The target is a KTSC domain-containing protein from Balneolaceae, possibly just one domain of it: MNTLTQQNCHYLTPNKTIETISVSNGVKAKTLFIYNYQGISFRVFASKQTLAAFWEGEAEEDQHFETEEELDAFLAHYEL

The starting binder is an antibody Fv: VH: DVQLQESGPSLVKPSQTLSLTCSVTGDVSKIKSLSWIRKFPGNRLEYMGYVNKDGKPHYNPSLKSRISITRDTSKNQYYLDLNSVTTEDTATYYCANKILSYWGQGTLVTVSA VL: DIVLTQSPATLSVTPGNSVSLSCRASQSVEKFLHWYQQKSHESPRLLIKAASKRASGIPSRFSGSGSGTDFTLSINSVETEDFGMYFCQQPLRRFTTFGGGTKLEIK

Predicted starting complex, target first:
């Protein structure tokens, strides 16, 4: 099970956020970016570059979840 | 250059399962997730769903009880199954990448007794 | 669901004239609104990404504007090859939807 640390949360609106999360197994860590749309759509990006490309319509997200439970499970078991 | 091509029967009877294949050739690395879209008579488009790079499907809620989208990465093929069809499922069916920048040519499927 | 409403349903134009096509979203889609063209007997073609960015190979006479809920596709000096269907599409909400389309036809 990974340790999750929120490094930043940027609010686009009260219900739309971009979160920067550090995922760690104690030896390795990875920074992930999560676009939360109204609590009903969670898109995960493995890099700032992919996030930027997504905003420009050039790339798809790395993962897409429709519930926070799915997102939390994904983060807890993210392969580092 | 990547090419997408739909294939399958052009006529399906009501209550049967409509089954289509999308074959990806050329630069297959350009396709990570694969979507299915259909166009009804009268030119209305409906996004049906997609399967992502890990094989996880995402379906239009209106179709969720009857649709299956799957893939075979060894063959670079993607599949659409739509169960219990009616004449209202008559449409031209397209496969496309997730961001809808590459499209197949489309295949007309008629559902008729 | 986000409903995308396109207007007008049909737009008749003489080649050489300019037109604007409207797409209105029932909820904000921010800038995540794409435009597609579909000519007779062809697959849809991506024209405009993210409200205003032309896709690769799209002529400069096509432009897009808008954000939030109101979006416009403009075609400056329509050419005969431009006639066909135009669709808007949003990929932002939990599930992608398309507008009902605008048919651009010769006057």
């Amino acid at each position: 099970m990974n340790t999750l640390t929120q490094q930043n949360c940027h609010y686009l609106t009260p219900n739309k956020t971009i979160e920067t999360i550090s995922v760690s197994n104690g030896v390795k860590a990875k920074t992930l970016f999560i676009y939360n749309y109204q609590g009903i759509s969670f898109r995960v990006f493995a890099s700032k570059q992919t996030l930027a490309a997504f905003w420009e319509g050039e790339a798809e997200e790395d993962q897409h979840f429709e519930t926070e439970e799915e997102l939390d499970a994904f983060l807890a078991h993210y392969e580092l | 250059d990547v090419q997408l091509q739909e294939s399958g029967p052009s006529l399906v009877k009501p209550s049967q399962t409509l089954s289509l294949t999308c074959s990806v050739t050329g630069d297959v690395s350009k396709i990570k997730s694969l979507s299915w879209i259909r166009k009804f008579p009268g030119n209305r488009l409906e996004y049906m769903g997609y399967v992502n790079k890990d094989g996880k499907p995402h379906y239009n809620p209106s179709l969720k009880s009857r649709i299956s989208i799957t893939r075979d990465t060894s063959k670079n093929q993607y599949y659409l199954d739509l169960n219990s069809v009616t004449t209202e499922d008559t449409a031209t069916y397209y496969c496309a990448n997730k961001i809808l920048s590459y499209w197949g040519q489309g295949t007309l499927v008629t559902v008729s007794a | 669901d986000i409903v995308l409403t396109q207007s007008p349903a049909t737009l008749s134009v003489t080649p050489g004239n300019s037109v604007s096509l409207s797409c209105r979203a029932s909820q904000s889609v921010e800038k995540f609104l794409h435009w597609y063209q579909q000519k007779s007997h062809e697959s849809p073609r991506l024209l405009i990404k993210a409200a205003s960015k032309r896709a690769s190979g799209i002529p400069s006479r096509f432009s897009g504007s808008g954000s939030g809920t109101d979006f416009t596709l403009s075609i400056n000096s329509v050419e005969t090859e431009d006639f066909g269907m135009y669709f808007c599409q949003q990929p932002l909400r939990r599930f992608t939807t398309f507008g009902g389309g605008t048919k651009l036809e010769i006057k």

The site has an aromatic patch (target Tyr35, Tyr37, Phe54 and Trp55), the basic residues Lys16 and Arg43, and a strongly acidic stretch from Glu56 to Glu70. In the starting model, the light chain covers the aromatic patch and reaches target Glu56 and Glu58, while the heavy chain lies along the acidic stretch, including Glu60 and Glu61. Residues are numbered sequentially along each chain, not by an antibody scheme.

All structures and binding outcomes here are computed, not measured. Each mutant is made from and compared with the parent sequence, meaning the best design up to that point.

The first mutant combines heavy-chain K56R in CDR-H2 with light-chain E30V in CDR-L1. Lys56 forms a salt bridge with target Glu70, while Glu30 pairs with target Lys16 and hydrogen-bonds to Tyr35. Predicted binding is about the same, so neither change is kept. Arg56 preserves the salt bridge and rests against target Phe65, and Val30 exchanges the polar contacts for packing against target Trp55. Gains and losses may cancel.

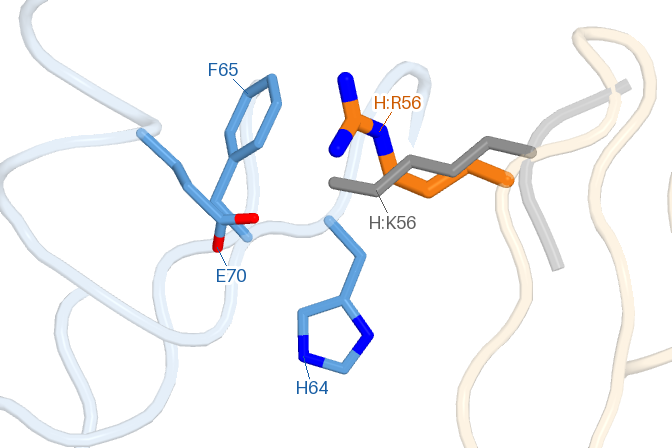
Heavy-chain K56R beside target His64, Phe65 and Glu70, with the old side chain in gray, the new one in orange and target residues in blue. Throughout, dashed lines are the polar contacts of just the one model drawn; the discussion ignores those that don't recur across predictions.

Heavy-chain K32T in CDR-H1 comes with light-chain H34P in CDR-L1. Lys32 only grazes target Glu60 and Asp62, as His34 does target Gly57. The pair is predicted to leave binding essentially unchanged and is not carried forward. Thr32 hydrogen-bonds to target Glu60, Pro34 makes no lasting contact, and light-chain Glu30 loses its bond to target Tyr35, which suggests an even trade.

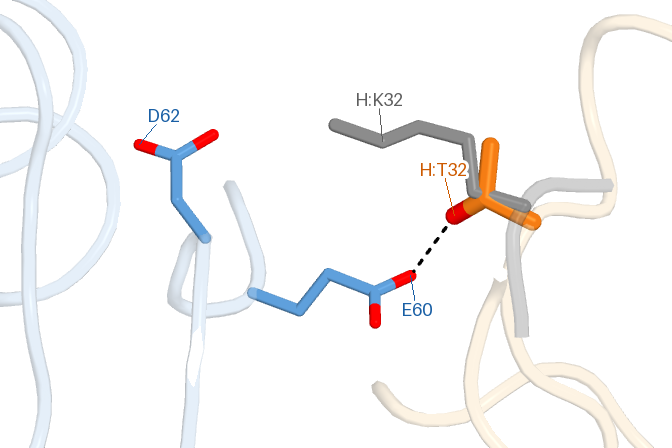
Heavy-chain K32T with target Glu60 and Asp62.

Light-chain P91S replaces a CDR-L3 proline whose backbone hydrogen-bonds to target Arg43. The change is predicted to strengthen binding and enters the parent sequence. Ser91 makes the same backbone bond, so the differences lie elsewhere. Light-chain Glu30 now packs against target Lys16 and Tyr37, and light-chain Phe32 against Tyr35. Meanwhile heavy-chain Tyr50 and Lys56 and light-chain Lys31 lose polar links to target His64, Glu70 and Glu56, respectively. Removing the rigid proline ring may let the light chain settle more closely on the aromatic patch.

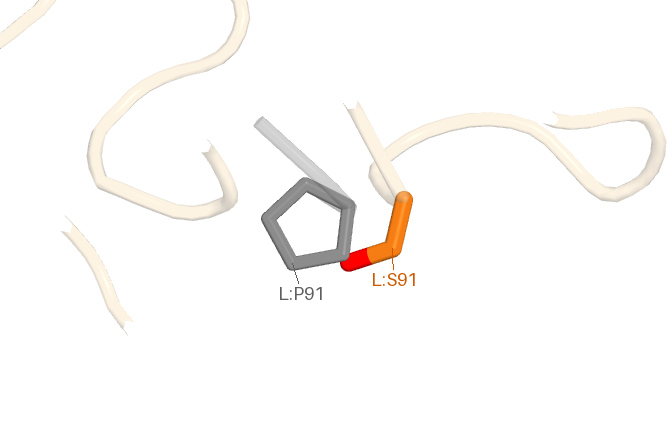
Light-chain P91S, with no target residue near enough to draw.

Heavy-chain S33D and Y50V are made together. Ser33 in CDR-H1 hydrogen-bonds to target Glu60 through both backbone and side chain, and Tyr50 in CDR-H2 brushes target His64. This mutant is predicted to weaken binding greatly and is dropped. Its modelled placement is too uncertain for contacts to be read. Repulsion between Asp33 and target Glu60 is plausible, but losing the bulky tyrosine may also matter.

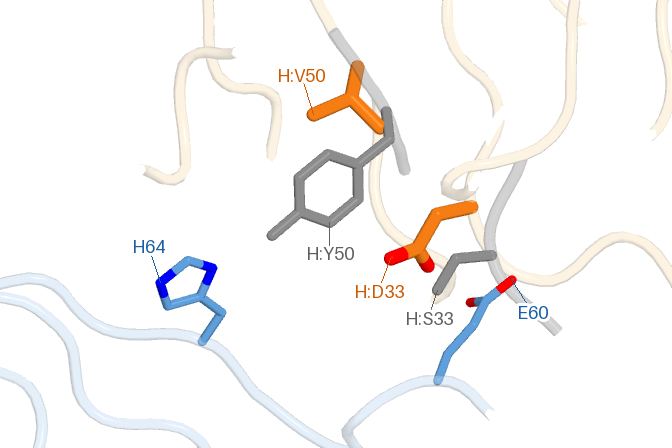
Heavy-chain S33D and Y50V with target Glu60 and His64.

In CDR-L3, light-chain R93L replaces an arginine that forms a salt bridge with target Glu66. Leucine is predicted to weaken binding, so arginine stays. Leu93 makes only glancing contact with target Ile40, His64 and Glu66, and light-chain Lys53 loses its salt bridge to target Glu58. Light-chain Leu92 gains backbone bonds to target Ser41 and His64, apparently too little to make up for the lost charge pairing.

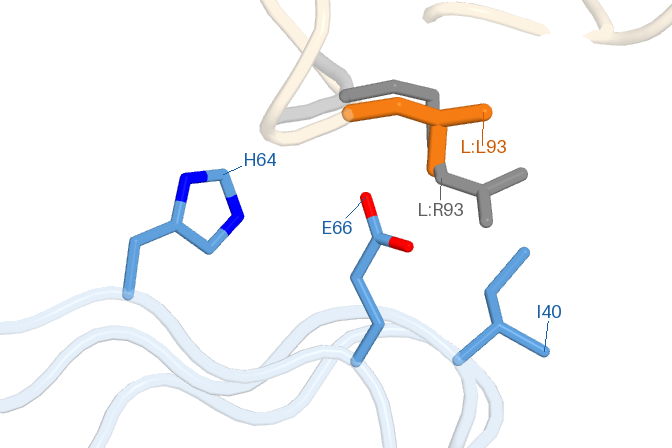
Light-chain R93L with target Ile40, His64 and Glu66.

The next mutant carries heavy-chain K98Y and light-chain S28T. Lys98 in CDR-H3 lies against target Glu60 and pairs with Glu61, while Ser28 in CDR-L1 just reaches target Tyr37. Together the changes are predicted to weaken binding, and both are discarded. Tyr98 contacts both glutamates and hydrogen-bonds to Glu61, Thr28 remains peripheral, and light-chain Lys53 loses its salt bridge to target Glu58. Removing a positive charge from beside an acidic loop is the likelier cause, though the threonine is not tested separately.

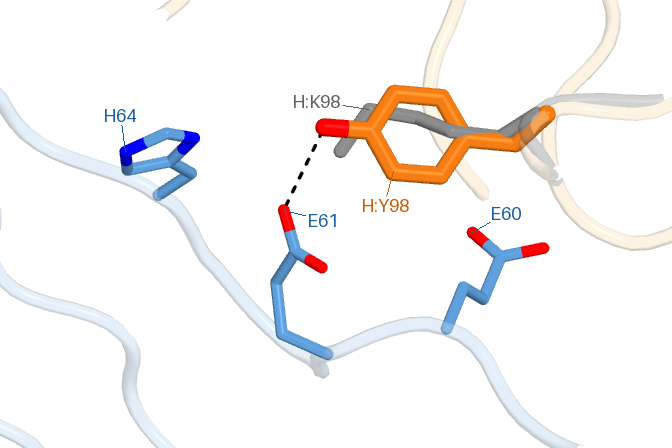
Heavy-chain K98Y with target Glu60, Glu61 and His64.

Light-chain R93M puts methionine in place of the arginine paired with target Glu66. It is predicted to weaken binding and is not kept. Met93 lies against target Tyr37 and Ile40, and the heavy chain gains contacts with target Glu58, Ala59 and Asp62. As with leucine, new contacts seem unable to replace the salt bridge.

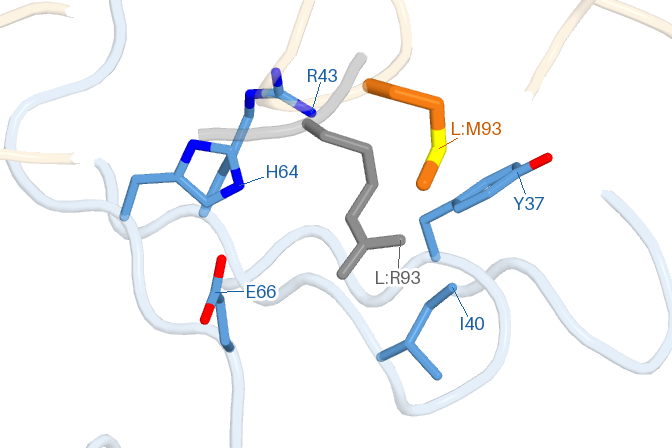
Light-chain R93M with target Tyr37, Ile40, Arg43, His64 and Glu66.

Light-chain E30D and R94K both conserve charge. Glu30 packs against target Lys16 and Tyr37, with a salt bridge to Lys16 and a hydrogen bond to Tyr35. Arg94 in CDR-L3 touches and hydrogen-bonds to target His64 and Glu66, and pairs with Glu70. The combination is predicted to strengthen binding and becomes the parent sequence. Asp30 retains the packing and salt bridge but not the Tyr35 bond, and Lys94 retains only the packing and its backbone bond to Glu66. Elsewhere, heavy-chain Lys32 now pairs with target Asp62, and light-chain Ser28 and Leu92 hydrogen-bond to target Tyr37 and Ser41, respectively. Smaller side chains may let their neighbours approach, but neither change can be credited alone.

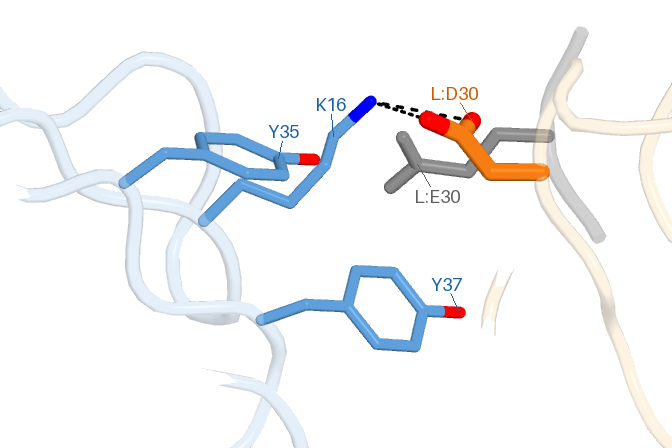
Light-chain E30D with target Lys16, Tyr35 and Tyr37.

Heavy-chain K32V is paired with light-chain F32V. The lysine rests on target Glu60 and forms a salt bridge with Asp62, and the CDR-L1 phenylalanine sits against target Tyr35 and Phe54. Binding is predicted to weaken sharply, so the parent sequence stands. Heavy-chain Val32 keeps only the Glu60 packing, and light-chain Val32 has no stable contact with the target. Valine is probably too short to reach the aromatic patch, although the lost salt bridge may contribute.

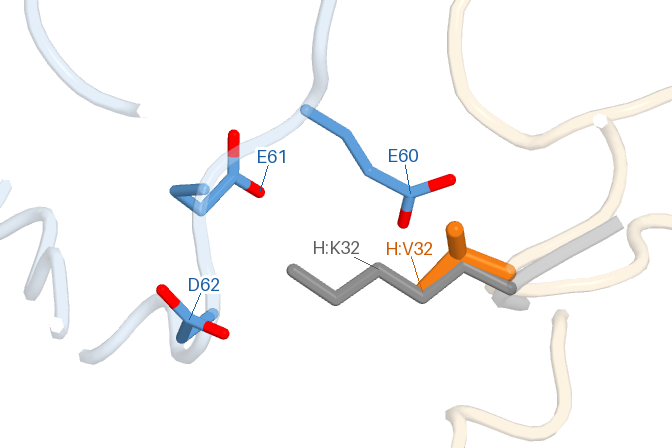
Heavy-chain K32V with target Glu60, Glu61 and Asp62.

Light-chain K49L and K94P alter the framework and CDR-L3. Lys49 lies against target Gly57 and pairs with Glu58, while Lys94 touches target His64 and Glu66 and bonds to the latter through its backbone. The mutant is predicted to weaken binding and is set aside. Leu49 hardly reaches the target, and Pro94 packs against target Ile40 and Ser41 instead. CDR-L1 gives up contacts with target Tyr35 and Tyr37 while gaining others with Trp55 and Glu56. Leucine has no charge and proline no backbone NH to donate, so either could be responsible.

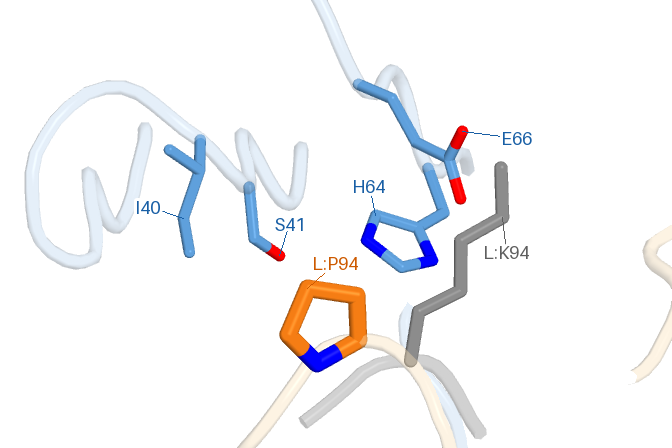
Light-chain K94P with target Ile40, Ser41, His64 and Glu66, the old binder overlaid on the new pose.

Heavy-chain K98W changes only the lysine that lies along target Glu60 and pairs with Glu61. Tryptophan is predicted to weaken binding greatly, and lysine is retained. Trp98 touches both glutamates and hydrogen-bonds to Glu61, but the salt bridge is gone, as are the bonds from heavy-chain Ser33 to Glu60. Both aromatic replacements remove the charge, and the larger ring may also disturb the neighbouring loop.

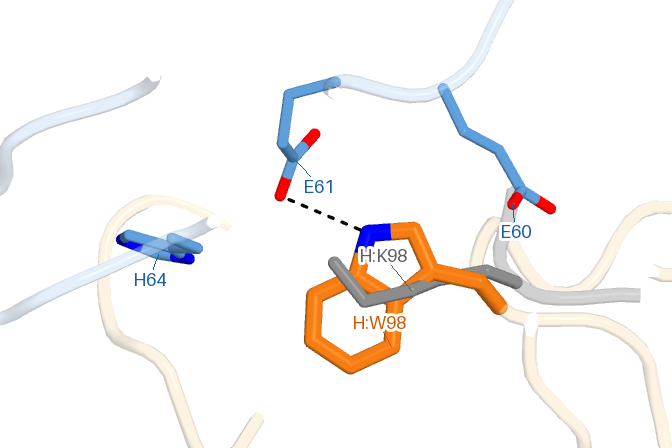
Heavy-chain K98W with target Glu60, Glu61 and His64.

With light-chain R93N, a short polar side chain replaces the arginine that reaches target Glu66. This is predicted to weaken binding and is dropped. Asn93 only skims target His64 and Glu66, and light-chain Leu92 loses its backbone bond to target Arg43. Taken with leucine and methionine, this suggests that the position needs positive charge and reach, which polarity alone does not supply.

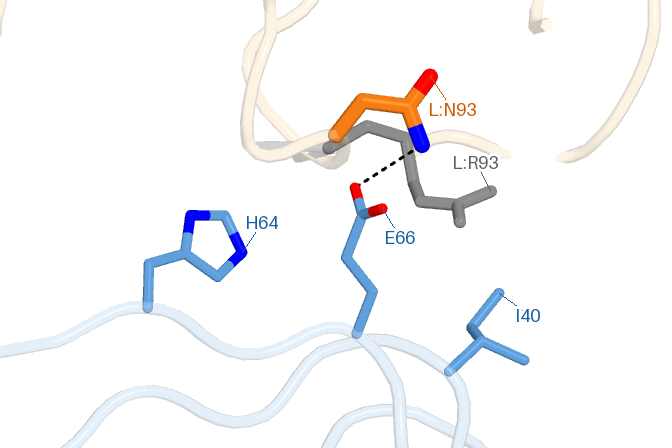
Light-chain R93N with target Ile40, His64 and Glu66.

Light-chain F32W enlarges the ring that sits against target Tyr35 and Phe54. The change is predicted to strengthen binding greatly and joins the parent sequence. Trp32 keeps that packing, extends it to target Trp55 and hydrogen-bonds to Tyr35. Light-chain Ser28 and Leu92 also gain packing against target Tyr37 and Ser41, respectively. The indole probably fills the aromatic patch more completely, and it offers an NH donor that phenylalanine lacks.

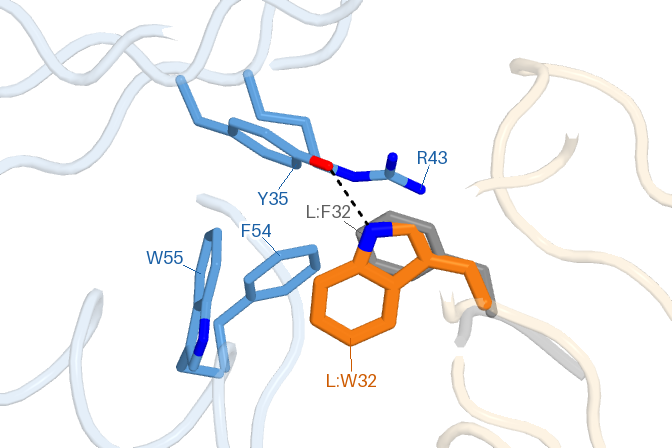
Light-chain F32W with target Tyr35, Arg43, Phe54 and Trp55.

Light-chain D30S replaces an aspartate that, in the current parent sequence, packs against target Lys16 and Tyr37, pairs with Lys16 and hydrogen-bonds to Tyr35. Serine is predicted to weaken binding and is not adopted. Ser30 keeps only the Tyr37 contact, and light-chain Ser28 stops packing against that ring. The lost polar contacts probably matter. Valine may have been tolerated here earlier, in a different background, because it offered packing against target Trp55 in exchange.

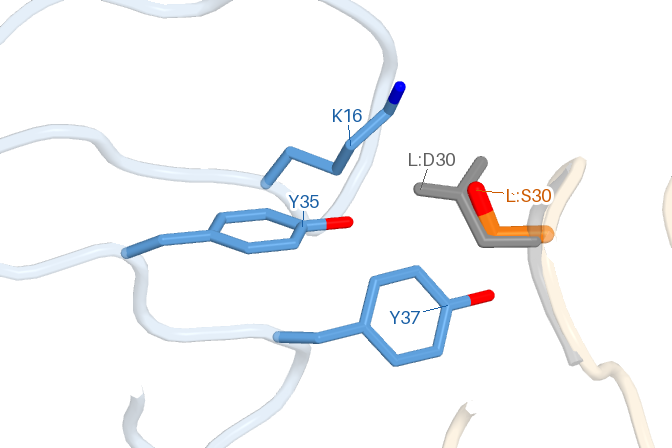
Light-chain D30S with target Lys16, Tyr35 and Tyr37.

Heavy-chain D54E lengthens a CDR-H2 residue in marginal contact with target Gln63. Predicted binding holds about level, and the parent sequence is unchanged. Glu54 hydrogen-bonds to Gln63 and heavy-chain Lys53 to the backbone of target Asp62, while light-chain Ser28 loses its packing against target Tyr37. The new bonds may add little because they compete with water.

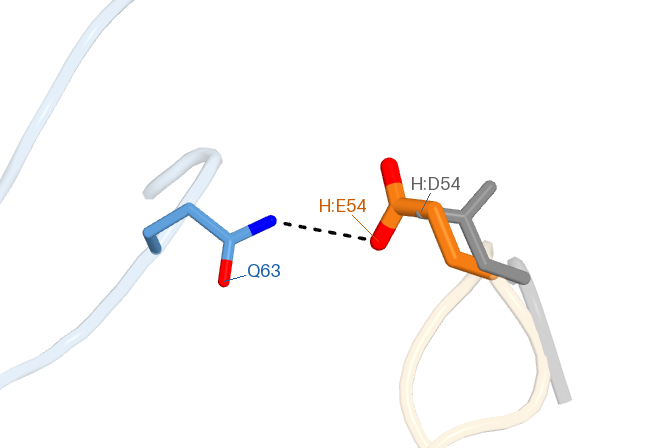
Heavy-chain D54E with target Gln63.

Heavy-chain S33T adds a methyl group to the serine whose backbone and hydroxyl both bond to target Glu60. No appreciable shift in binding is predicted, so serine stays. Thr33 keeps the side-chain bond and loses the backbone one, suggesting that the hydroxyl is enough here.

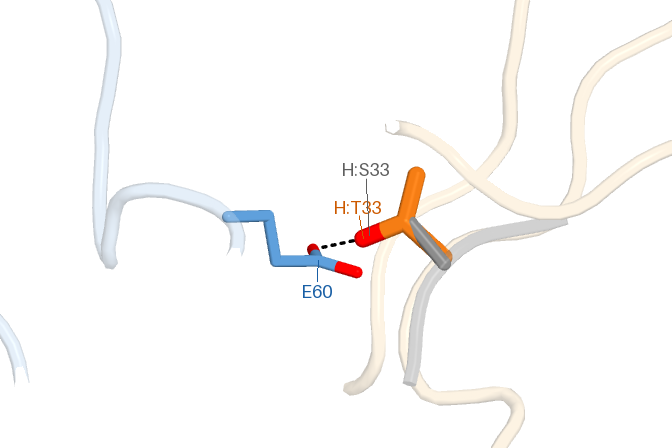
Heavy-chain S33T with target Glu60.

Another mutant combines light-chain D30S with light-chain L92D. Asp30 engages target Lys16, Tyr35 and Tyr37. Leu92 in CDR-L3 lies against target Tyr37 and Ser41, and its backbone bonds to Ser41, Arg43 and His64. The pair is predicted to weaken binding severely and is discarded. Ser30 hydrogen-bonds to Lys16, and Asp92 retains only the backbone bond to Arg43. Light-chain Ser28 and Arg93 also lose their links to target Tyr37 and Glu66, respectively. Since D30S alone costs less, L92D probably adds to the loss by putting a charge where leucine covered a ring.

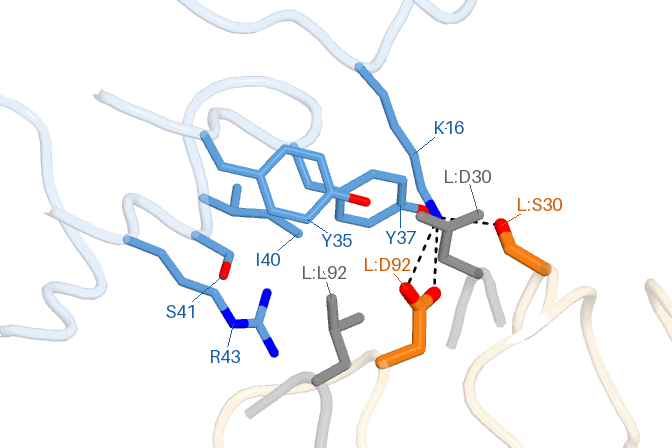
Light-chain L92D and D30S with target Lys16, Tyr35, Tyr37, Ile40, Ser41 and Arg43.

Light-chain W32K substitutes lysine for the tryptophan that spans target Tyr35, Phe54 and Trp55. It is predicted to weaken binding by a large margin, and tryptophan stays. Lys32 touches only Phe54, while light-chain Lys31 loses its hold on target Trp55 and light-chain Ser28 its packing against Tyr37. Although much of the site is acidic, this part appears to need a broad ring more than a positive charge.

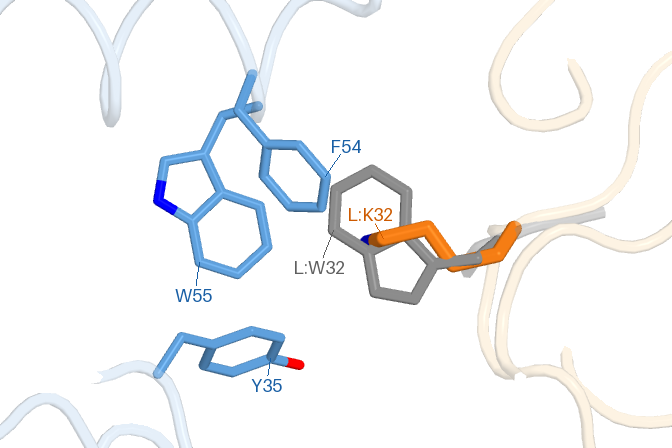
Light-chain W32K with target Tyr35, Phe54 and Trp55.

The best design carries light-chain E30D, F32W, P91S and R94K with the original heavy chain. It is predicted to bind far more strongly than the starting Fv, and its interface is modelled with confidence.

Its sequence is: VH: DVQLQESGPSLVKPSQTLSLTCSVTGDVSKIKSLSWIRKFPGNRLEYMGYVNKDGKPHYNPSLKSRISITRDTSKNQYYLDLNSVTTEDTATYYCANKILSYWGQGTLVTVSA VL: DIVLTQSPATLSVTPGNSVSLSCRASQSVDKWLHWYQQKSHESPRLLIKAASKRASGIPSRFSGSGSGTDFTLSINSVETEDFGMYFCQQSLRKFTTFGGGTKLEIK

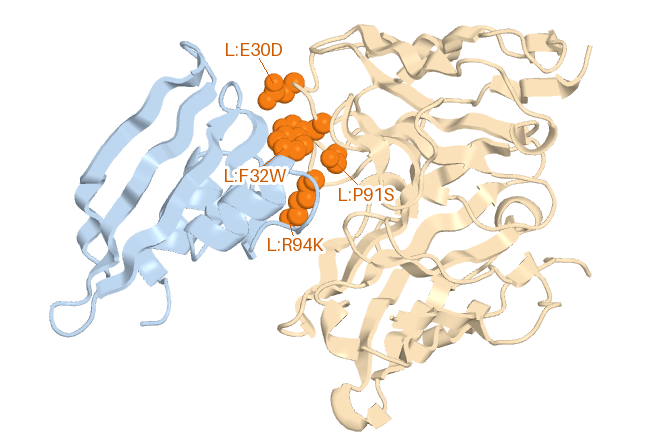
The whole final complex, with the target in pale blue, the binder in pale orange and the side chains that differ from the start as orange spheres.

Against this target, the predictions favor a binder that covers the aromatic patch and meets the acidic residues with positive charge. Light-chain position 32 is the clearest case: tryptophan against target Tyr35, Phe54 and Trp55 fares much better than phenylalanine or lysine. Nearby, the models prefer light-chain Asp30 facing target Lys16, and the hydrophobic light-chain Leu92 against Tyr37, with its backbone bonded to the target's strands. Serine is favored over proline at light-chain 91, perhaps for flexibility, while light-chain Lys94 is favored over arginine only as tested alongside Asp30.

Along the acidic stretch, the predictions favor long, basic side chains: heavy-chain Lys98 at target Glu61, light-chain Arg93 at target Glu66 and, less certainly, light-chain Lys49 at target Glu58. A small hydroxyl-bearing residue at heavy-chain 33 suits target Glu60, and the conservative changes in CDR-H2 make little predicted difference. The models argue against neutral replacements for heavy-chain Lys98 or light-chain Arg93, a small or charged residue at light-chain 32, and serine at light-chain 30. On the evidence of paired changes, they also disfavor aspartate at heavy-chain 33 or light-chain 92.